# Fitting a nanobody to the helical surface of Rhophilin-1

The site on the REM-1 domain of human Rhophilin-1 poses a problem of mixed chemistry. Its helices place small and nonpolar residues beside charged ones, so a binder must displace water from the former without burying the latter unpaired.

Target sequence: DSLTQIQCGQLQSRRAQIHQQIDKELQMRTGAENLYRATSNNRVRETVALELSYVNSNLQLLKEELEELSGGVDP

Starting nanobody (VHH): EVQLLESGGGEVQPGGSLRLSCAASGFAFSDRATSWYRQAPGKQREWVSTITSDGRTYYAESVKGRFTISRDNAKNTLYLQMSSLRAEDTAVYYCAAAVFRFADVDYDDEDFYHYWGQGTLVTVKP

In silico complex, binder last:
């Protein structure tokens, strides 16, 4: 019925948003990893390490949310 | 892919004005420090101005009162409004963005900027 269709569309829209957010975080991780390897400045390396920790935490939270949405449909 | 693309350079008479733009793609630069740098012929690249993620602005002494940095988050675009231009402002101007989302980084230290554009030339005629 229409309520089930609305809820399914909202779930699919949220999944798409999470994928976009994951892609953004992966791009940021790549940039941070490149800078970490390239820099000879210890202050920059320390700052980038904090960014990497933030990115990895965000990725874990996003992946958990995606699994929760998919878990509603997986056996 | 992250790309920064500067535009708006050109020739201008002393005392004139130009507005530079830097369009960013591949990331939202509103959550990080973004800066303008410039390099005159035969000189080292120097910091010009920074706008932080929270909107604070900083300027090199040589441009204070003449240049204004701004950002349009909806267009993902950084601007530099230049006025009262002088011959010593002649340079290639570069847009740069920090890789990390900290407002408290060393905003004038180019080691903290990973993403750079190719530059746009500003020539102030003698």
């Amino acid at each position: 019925d229409s309520l089930t269709q609305i809820q399914c569309g909202q779930l699919q829209s949220r999944r798409a948003q999470i994928h976009q957010q994951i892609d953004k975080e992966l791009q940021m991780r790549t940039g941070a990893e490149n800078l970490y390897r390239a820099t000879s400045n210890n202050r920059v390396r320390e700052t980038v390490a904090l960014e990497l920790s933030y990115v990895n935490s965000n990725l874990q939270l996003l992946k958990e949310e995606l699994e929760e949405l998919s878990g509603g449909v997986d056996p | 892919e992250v790309q920064l693309l500067e535009s708006g350079g050109g020739e201008v008479q002393p005392g004139g004005s130009l507005r530079l733009s830097c369009a960013a793609s591949g990331f939202a630069f509103s959550d990080r420090a973004t800066s303008w740098y410039r390099q005159a012929p035969g000189k080292q690249r120097e910091w010009v101005s920074t706008i932080t993620s929270d909107g604070r602005t900083y300027y090199a002494e040589s441009v204070k009162g003449r240049f204004t940095i701004s950002r349009d988050n909806a267009k993902n675009t950084l601007y530099l409004q230049m006025s009262s231009l002088r011959a010593e402002d002649t340079a290639v101007y570069y847009c740069a963005a920090a890789v990390f989302r900290f407002a408290d980084v060393d905003y004038d230290d180019e080691d903290f900027y990973h993403y750079w554009g190719q530059g746009t030339l500003v020539t102030v005629k003698p």

All structures and effects on binding described here are computed, not measured. Each round alters the working design, the best nanobody so far, beginning with a sequence that has no reliably predicted pose.

## Round 1: F100R

F100R, in the binder's CDR3 loop, is predicted to be harmful. An aromatic ring gives way to a flexible cation, but neither version docks convincingly, so contacts cannot explain the loss.

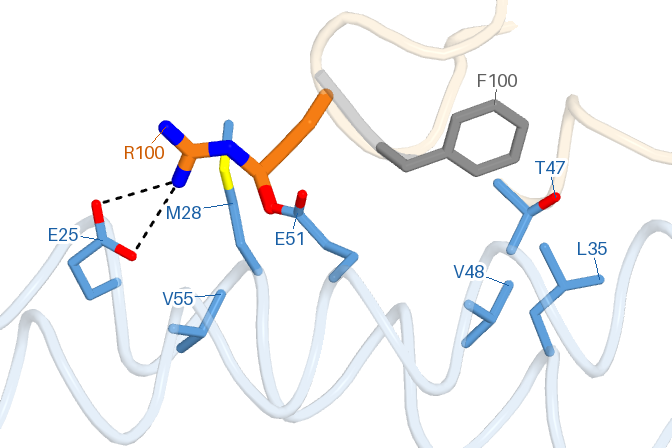
F100R is shown with the old side chain gray, the new one orange, and target residues, including M28, V48 and E51, blue. Each close-up shows one of several predicted models, with close polar atoms joined by dashes; the text counts only contacts that most of the models share.

## Round 2: V99P

With V99P, also in CDR3, the nanobody is predicted to bind better, and this becomes the working design. A credible pose emerges, with P99 resting against target G31 and L35. Proline restricts the backbone and may hold the loop in a shape suited to the helix, where glycine allows a close approach.

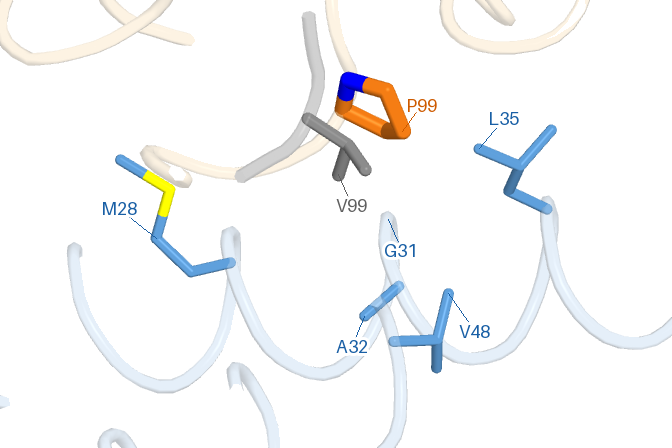
V99P is shown beside target G31, A32 and L35.

## Round 3: G26S, D31I and F112Y

Together, G26S and D31I in CDR1 and F112Y in CDR3 score about level with the working design and are not kept. Position 26 loses its backbone hydrogen bond to target Q27, while binder A28 gains one. I31 replaces a salt bridge to target K24 with packing against K24, Q27 and M28. Y112 still meets target V44 and T47 but leaves R43. The gains and losses may cancel.

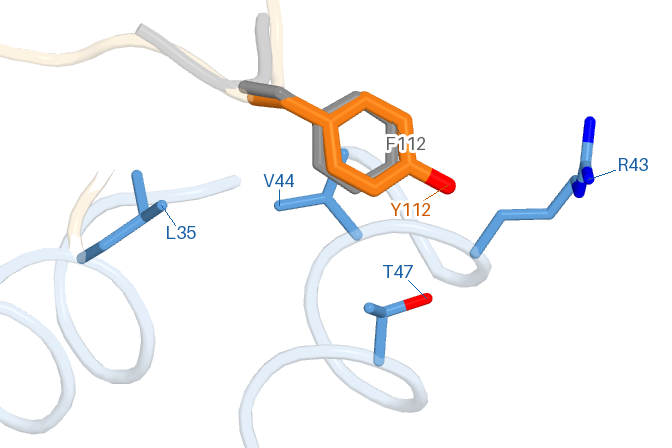
F112Y is shown with target L35, R43, V44 and T47.

## Round 4: R101I

R101I brings a large predicted loss. This CDR3 arginine forms salt bridges with target E25 and E51 and lies against M28 and Y54; with isoleucine, no dependable pose remains. A short, branched hydrocarbon presumably lacks both the reach and the charge for these glutamates.

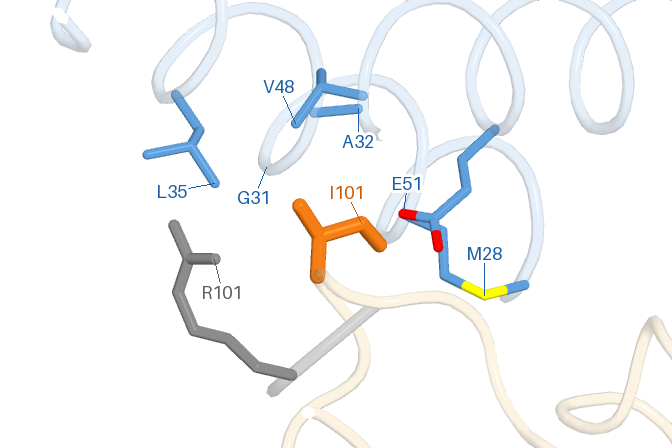
R101I is shown near target M28, L35 and E51, with the old binder laid onto the new pose.

## Round 5: R101T

R101T scores below the working design. The same salt bridges are forfeited and the binder's placement becomes uncertain, suggesting that a small polar group cannot stand in for arginine.

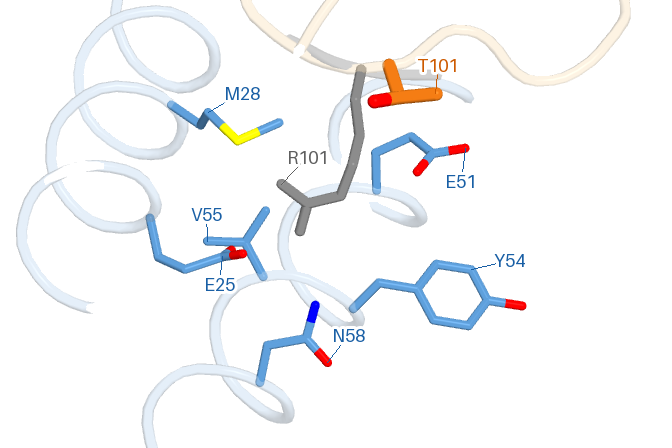
R101T is shown with target E25, M28, E51 and Y54.

## Round 6: F102L, A103D and F112Y

The CDR3 substitutions F102L, A103D and F112Y are jointly expected to help, and all enter the working design. Y112 keeps the ring contacts with target V44 and T47, loses R43, and adds a hydrogen bond to T47. L102 gives up packing against target L50 and a backbone hydrogen bond to E51, while position 103 makes no lasting contact before or after.

Elsewhere, binder P99 gains target A32, F100 loses target L35 and T47, and R101 loses its bridge to target E25. The new hydrogen bond may contribute, but no substitution can be credited alone.

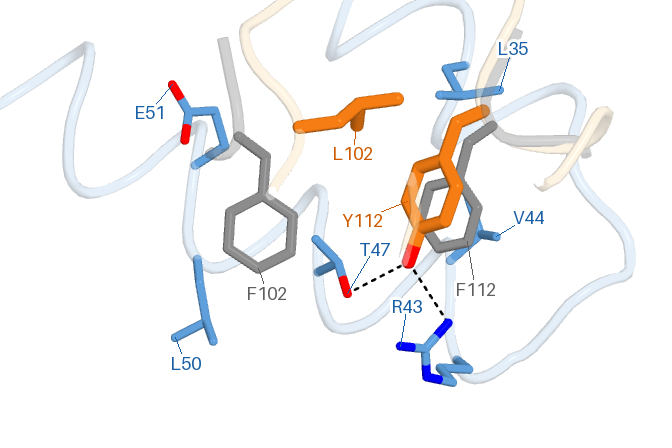
F112Y and F102L are shown with target V44, T47, L50 and E51.

## Round 7: F27L

F27L in CDR1 is predicted to be harmless, but offers no gain and is not adopted. Both side chains only graze target Q27, so the ring seems dispensable. Binder R32 gains a hydrogen bond to that glutamine, while R101 loses its bridge to target E51.

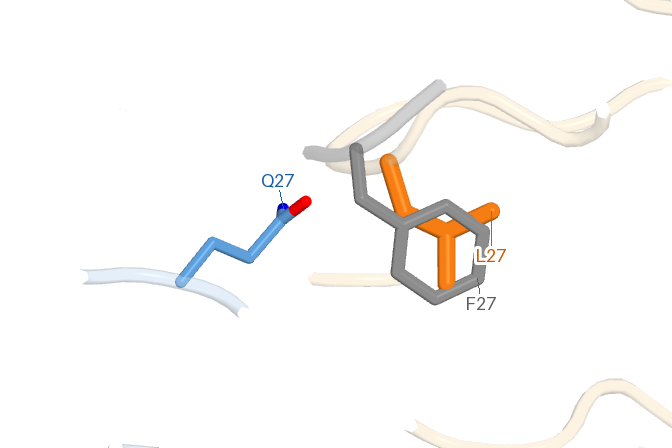
F27L is shown beside target Q27.

## Round 8: P99V

The reversion P99V is predicted to bind far worse. Valine covers the same target residues as proline: G31, A32 and L35. Elsewhere, binder D31 loses target K24, R101 loses target E51, and F100 gains target M28. With local contacts preserved, proline's advantage probably lies in shaping the loop.

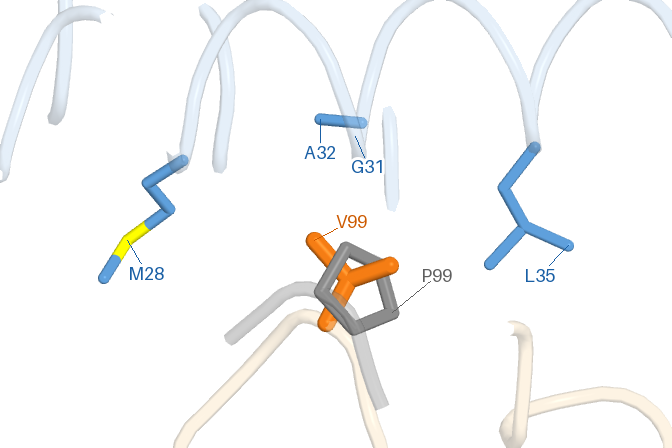
P99V is shown with target M28, G31, A32 and L35.

## Round 9: F100E

F100E is expected to hurt. Phenylalanine sits against target A32, V48 and E51, whereas glutamate finds no stable partner and the binder docks differently. A carboxylate is plausibly a poor match for a nonpolar patch bordered by another acid.

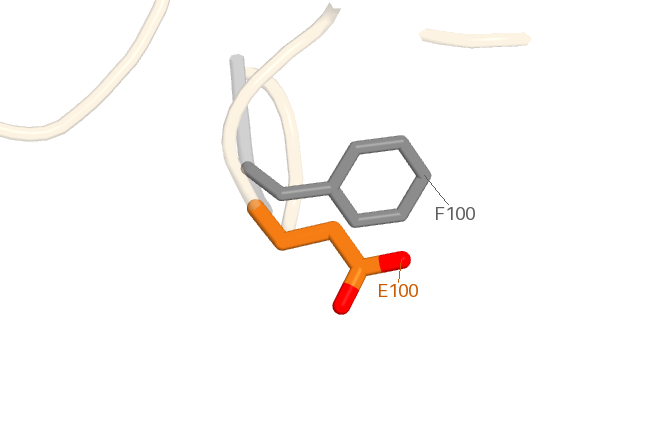
F100E is shown with the old binder laid onto the new pose and no target residue near enough to draw.

## Round 10: D106Q

D106Q in CDR3 gives a predicted loss. Aspartate pairs with target R43, but neutral glutamine merely brushes T47, and binder D111 also stops packing against target N41. The negative charge may help to position this stretch of loop.

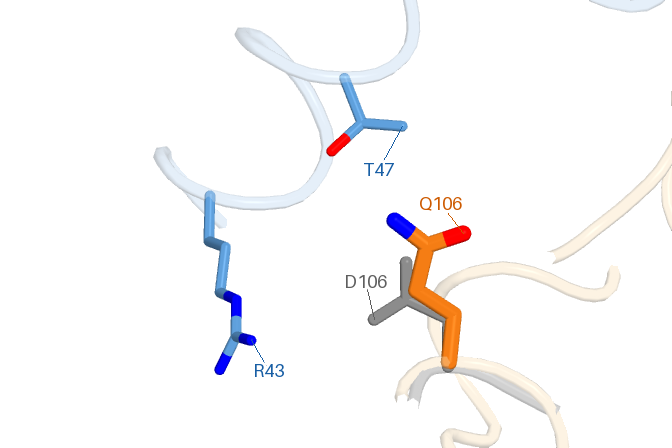
D106Q is shown with target R43 and T47.

## Round 11: P99E, F100Y and D111N

Combining P99E, F100Y and D111N in CDR3 scores far below the working design. Beforehand, P99 and F100 cover the target's nonpolar patch and D111 hydrogen-bonds to target N41; afterwards, the binder cannot be placed reliably. Losing proline is a plausible cause, given round 8, but the three effects are inseparable.

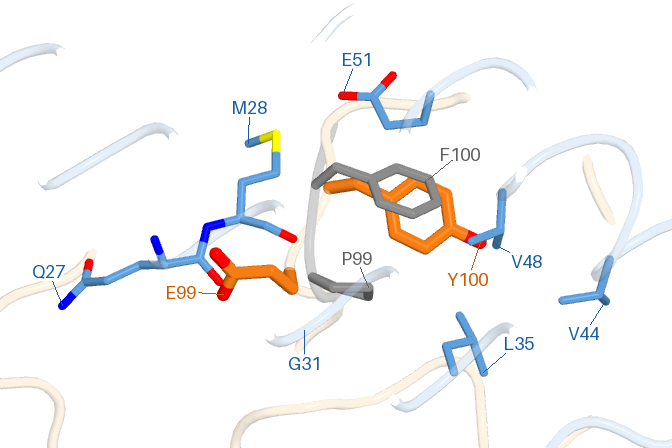
F100Y and P99E are shown with target G31, L35, V48 and E51.

## Round 12: H114G

H114G in CDR3 yields a slight predicted gain and joins the working design. Histidine touches target N34, whereas glycine makes no persistent contact. The contacts do not explain the gain, though glycine might ease crowding or backbone strain.

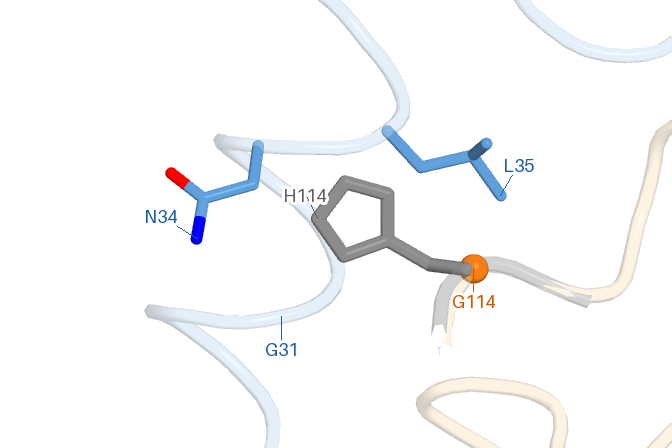
H114G is shown with target G31, N34 and L35.

## Round 13: D31Y

D31Y leaves predicted binding about unchanged and is not retained. Aspartate lies against target K24 and M28, tyrosine against K24 alone. Binder Y115 gains target G31, perhaps offsetting the loss of the G26 hydrogen bond to target Q27 and the D106 bridge to target R43.

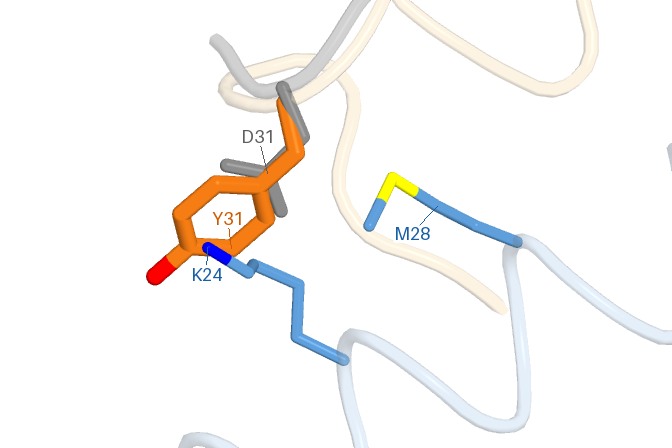
D31Y is shown beside target K24 and M28.

## Round 14: G26D

The G26D variant is predicted to bind worse. Its backbone hydrogen bond to target Q27 survives, and binder S30 and R32 gain contacts, but P99 loses target A32 and D111 loses its packing against target N41. CDR1 may be engaging at the expense of CDR3.

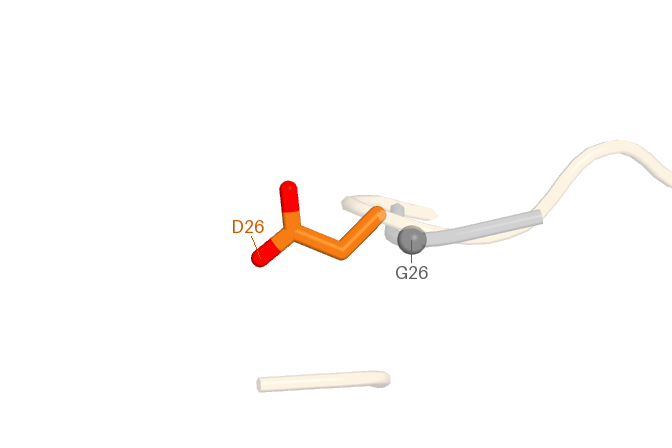
G26D is shown with no target residue close enough to draw.

## Round 15: G26T, R101K and V105Q

G26T, R101K and V105Q together are predicted to be very harmful. In the working design, G26 bonds to target Q27, R101 pairs with target E51, and V105 skims target R43. The variant has no trustworthy pose. Lysine keeps the charge without arginine's broad hydrogen-bonding group, but its share of the loss is unknown.

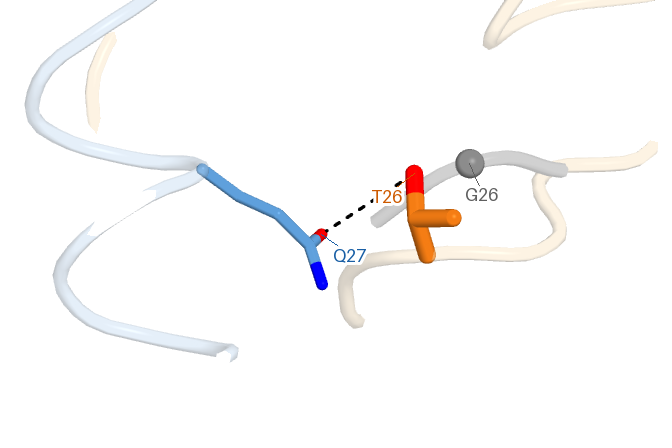
G26T is shown beside target Q27.

## Round 16: Y112K

Y112K is expected to hurt greatly. Tyrosine covers target V44 and T47 and hydrogen-bonds to the latter; with lysine, no convincing complex is found. Losing the ring probably removes useful packing, and a positive charge near target R43 may add repulsion.

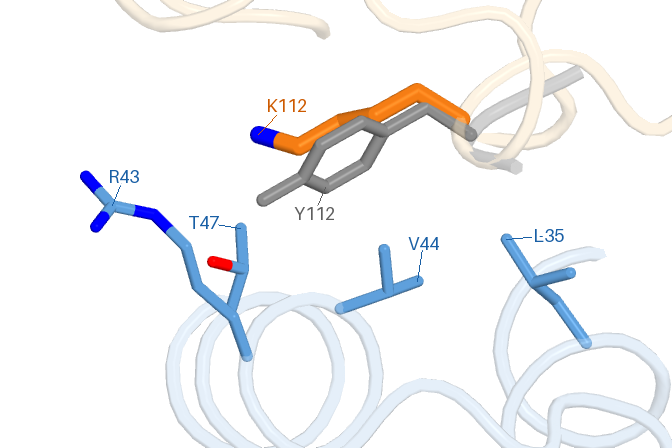
Y112K is shown with target L35, R43, V44 and T47.

## Round 17: F29V, P99V and L102I

A large predicted loss follows F29V, P99V and L102I. Position 29 in CDR1 has no consistent contact either way, V99 keeps target A32 and L35 but loses G31, and I102 gains target L50. The pose shifts, bringing the binder's N-terminus onto target Q27 and M28 while F100 leaves target A32 and V48. This fits a structural role for proline without isolating it.

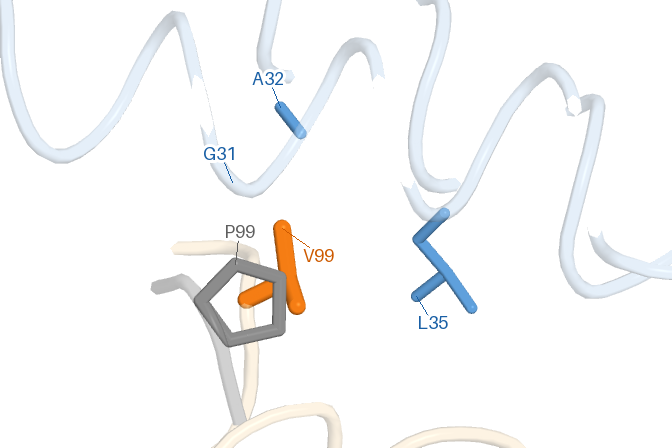
P99V is shown with target G31, A32 and L35.

## Round 18: G26S

G26S alone is predicted to be neutral, and the working design keeps glycine. Both residues hydrogen-bond to target Q27 through the backbone, which may explain why a small, uncharged side chain is tolerated.

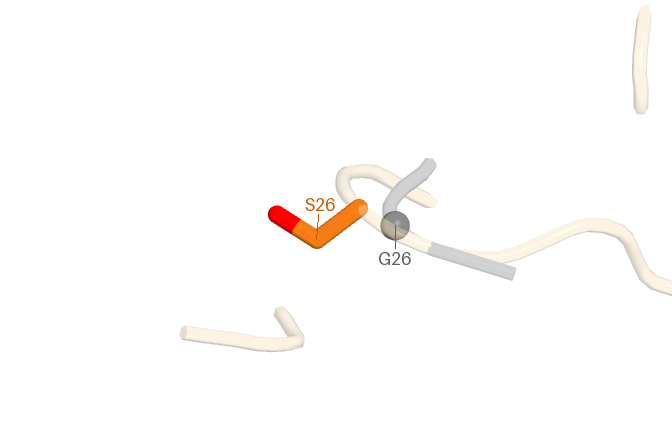
G26S is shown with no target residue within drawing range.

## The resulting design and what the site favors

The best design is that of round 12, carrying V99P, F102L, A103D, F112Y and H114G. It is predicted to bind far better than the start, although confidence in its interface is only moderate.

Final sequence: EVQLLESGGGEVQPGGSLRLSCAASGFAFSDRATSWYRQAPGKQREWVSTITSDGRTYYAESVKGRFTISRDNAKNTLYLQMSSLRAEDTAVYYCAAAPFRLDDVDYDDEDYYGYWGQGTLVTVKP

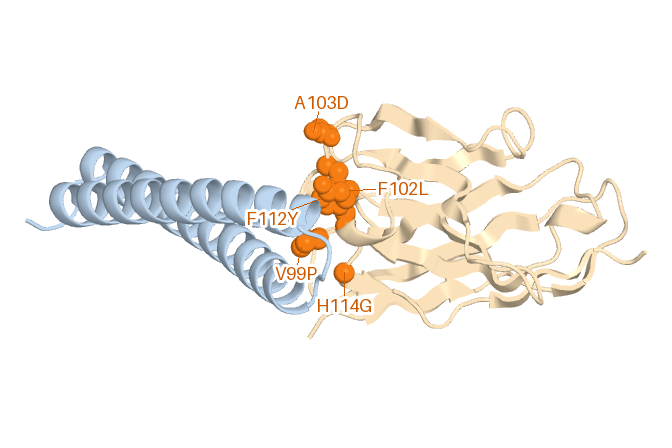
The final complex is shown with the target pale blue, the binder pale orange, and side chains that differ from the start as orange spheres.

The predictions favor an interface carried by CDR3. Proline suits position 99, against target G31, A32 and L35, and phenylalanine suits 100, against target A32, V48 and E51. Position 112 favors an aromatic ring over target V44 and T47, with tyrosine able to add a hydrogen bond. Charged replacements at these three positions are best avoided, as is valine at 99.

Around this core, the predictions favor arginine at 101, facing target E51, and aspartate at 106, facing target R43, over the neutral replacements tried. Each salt bridge disappears in one variant without net cost, so the residues may matter beyond those pairings. Binder D111 hydrogen-bonds to target N41 but is never tested alone.

CDR1 appears more tolerant, accepting leucine at 27 and tyrosine at 31. At position 26, whose backbone meets target Q27, the predictions favor glycine or serine over aspartate.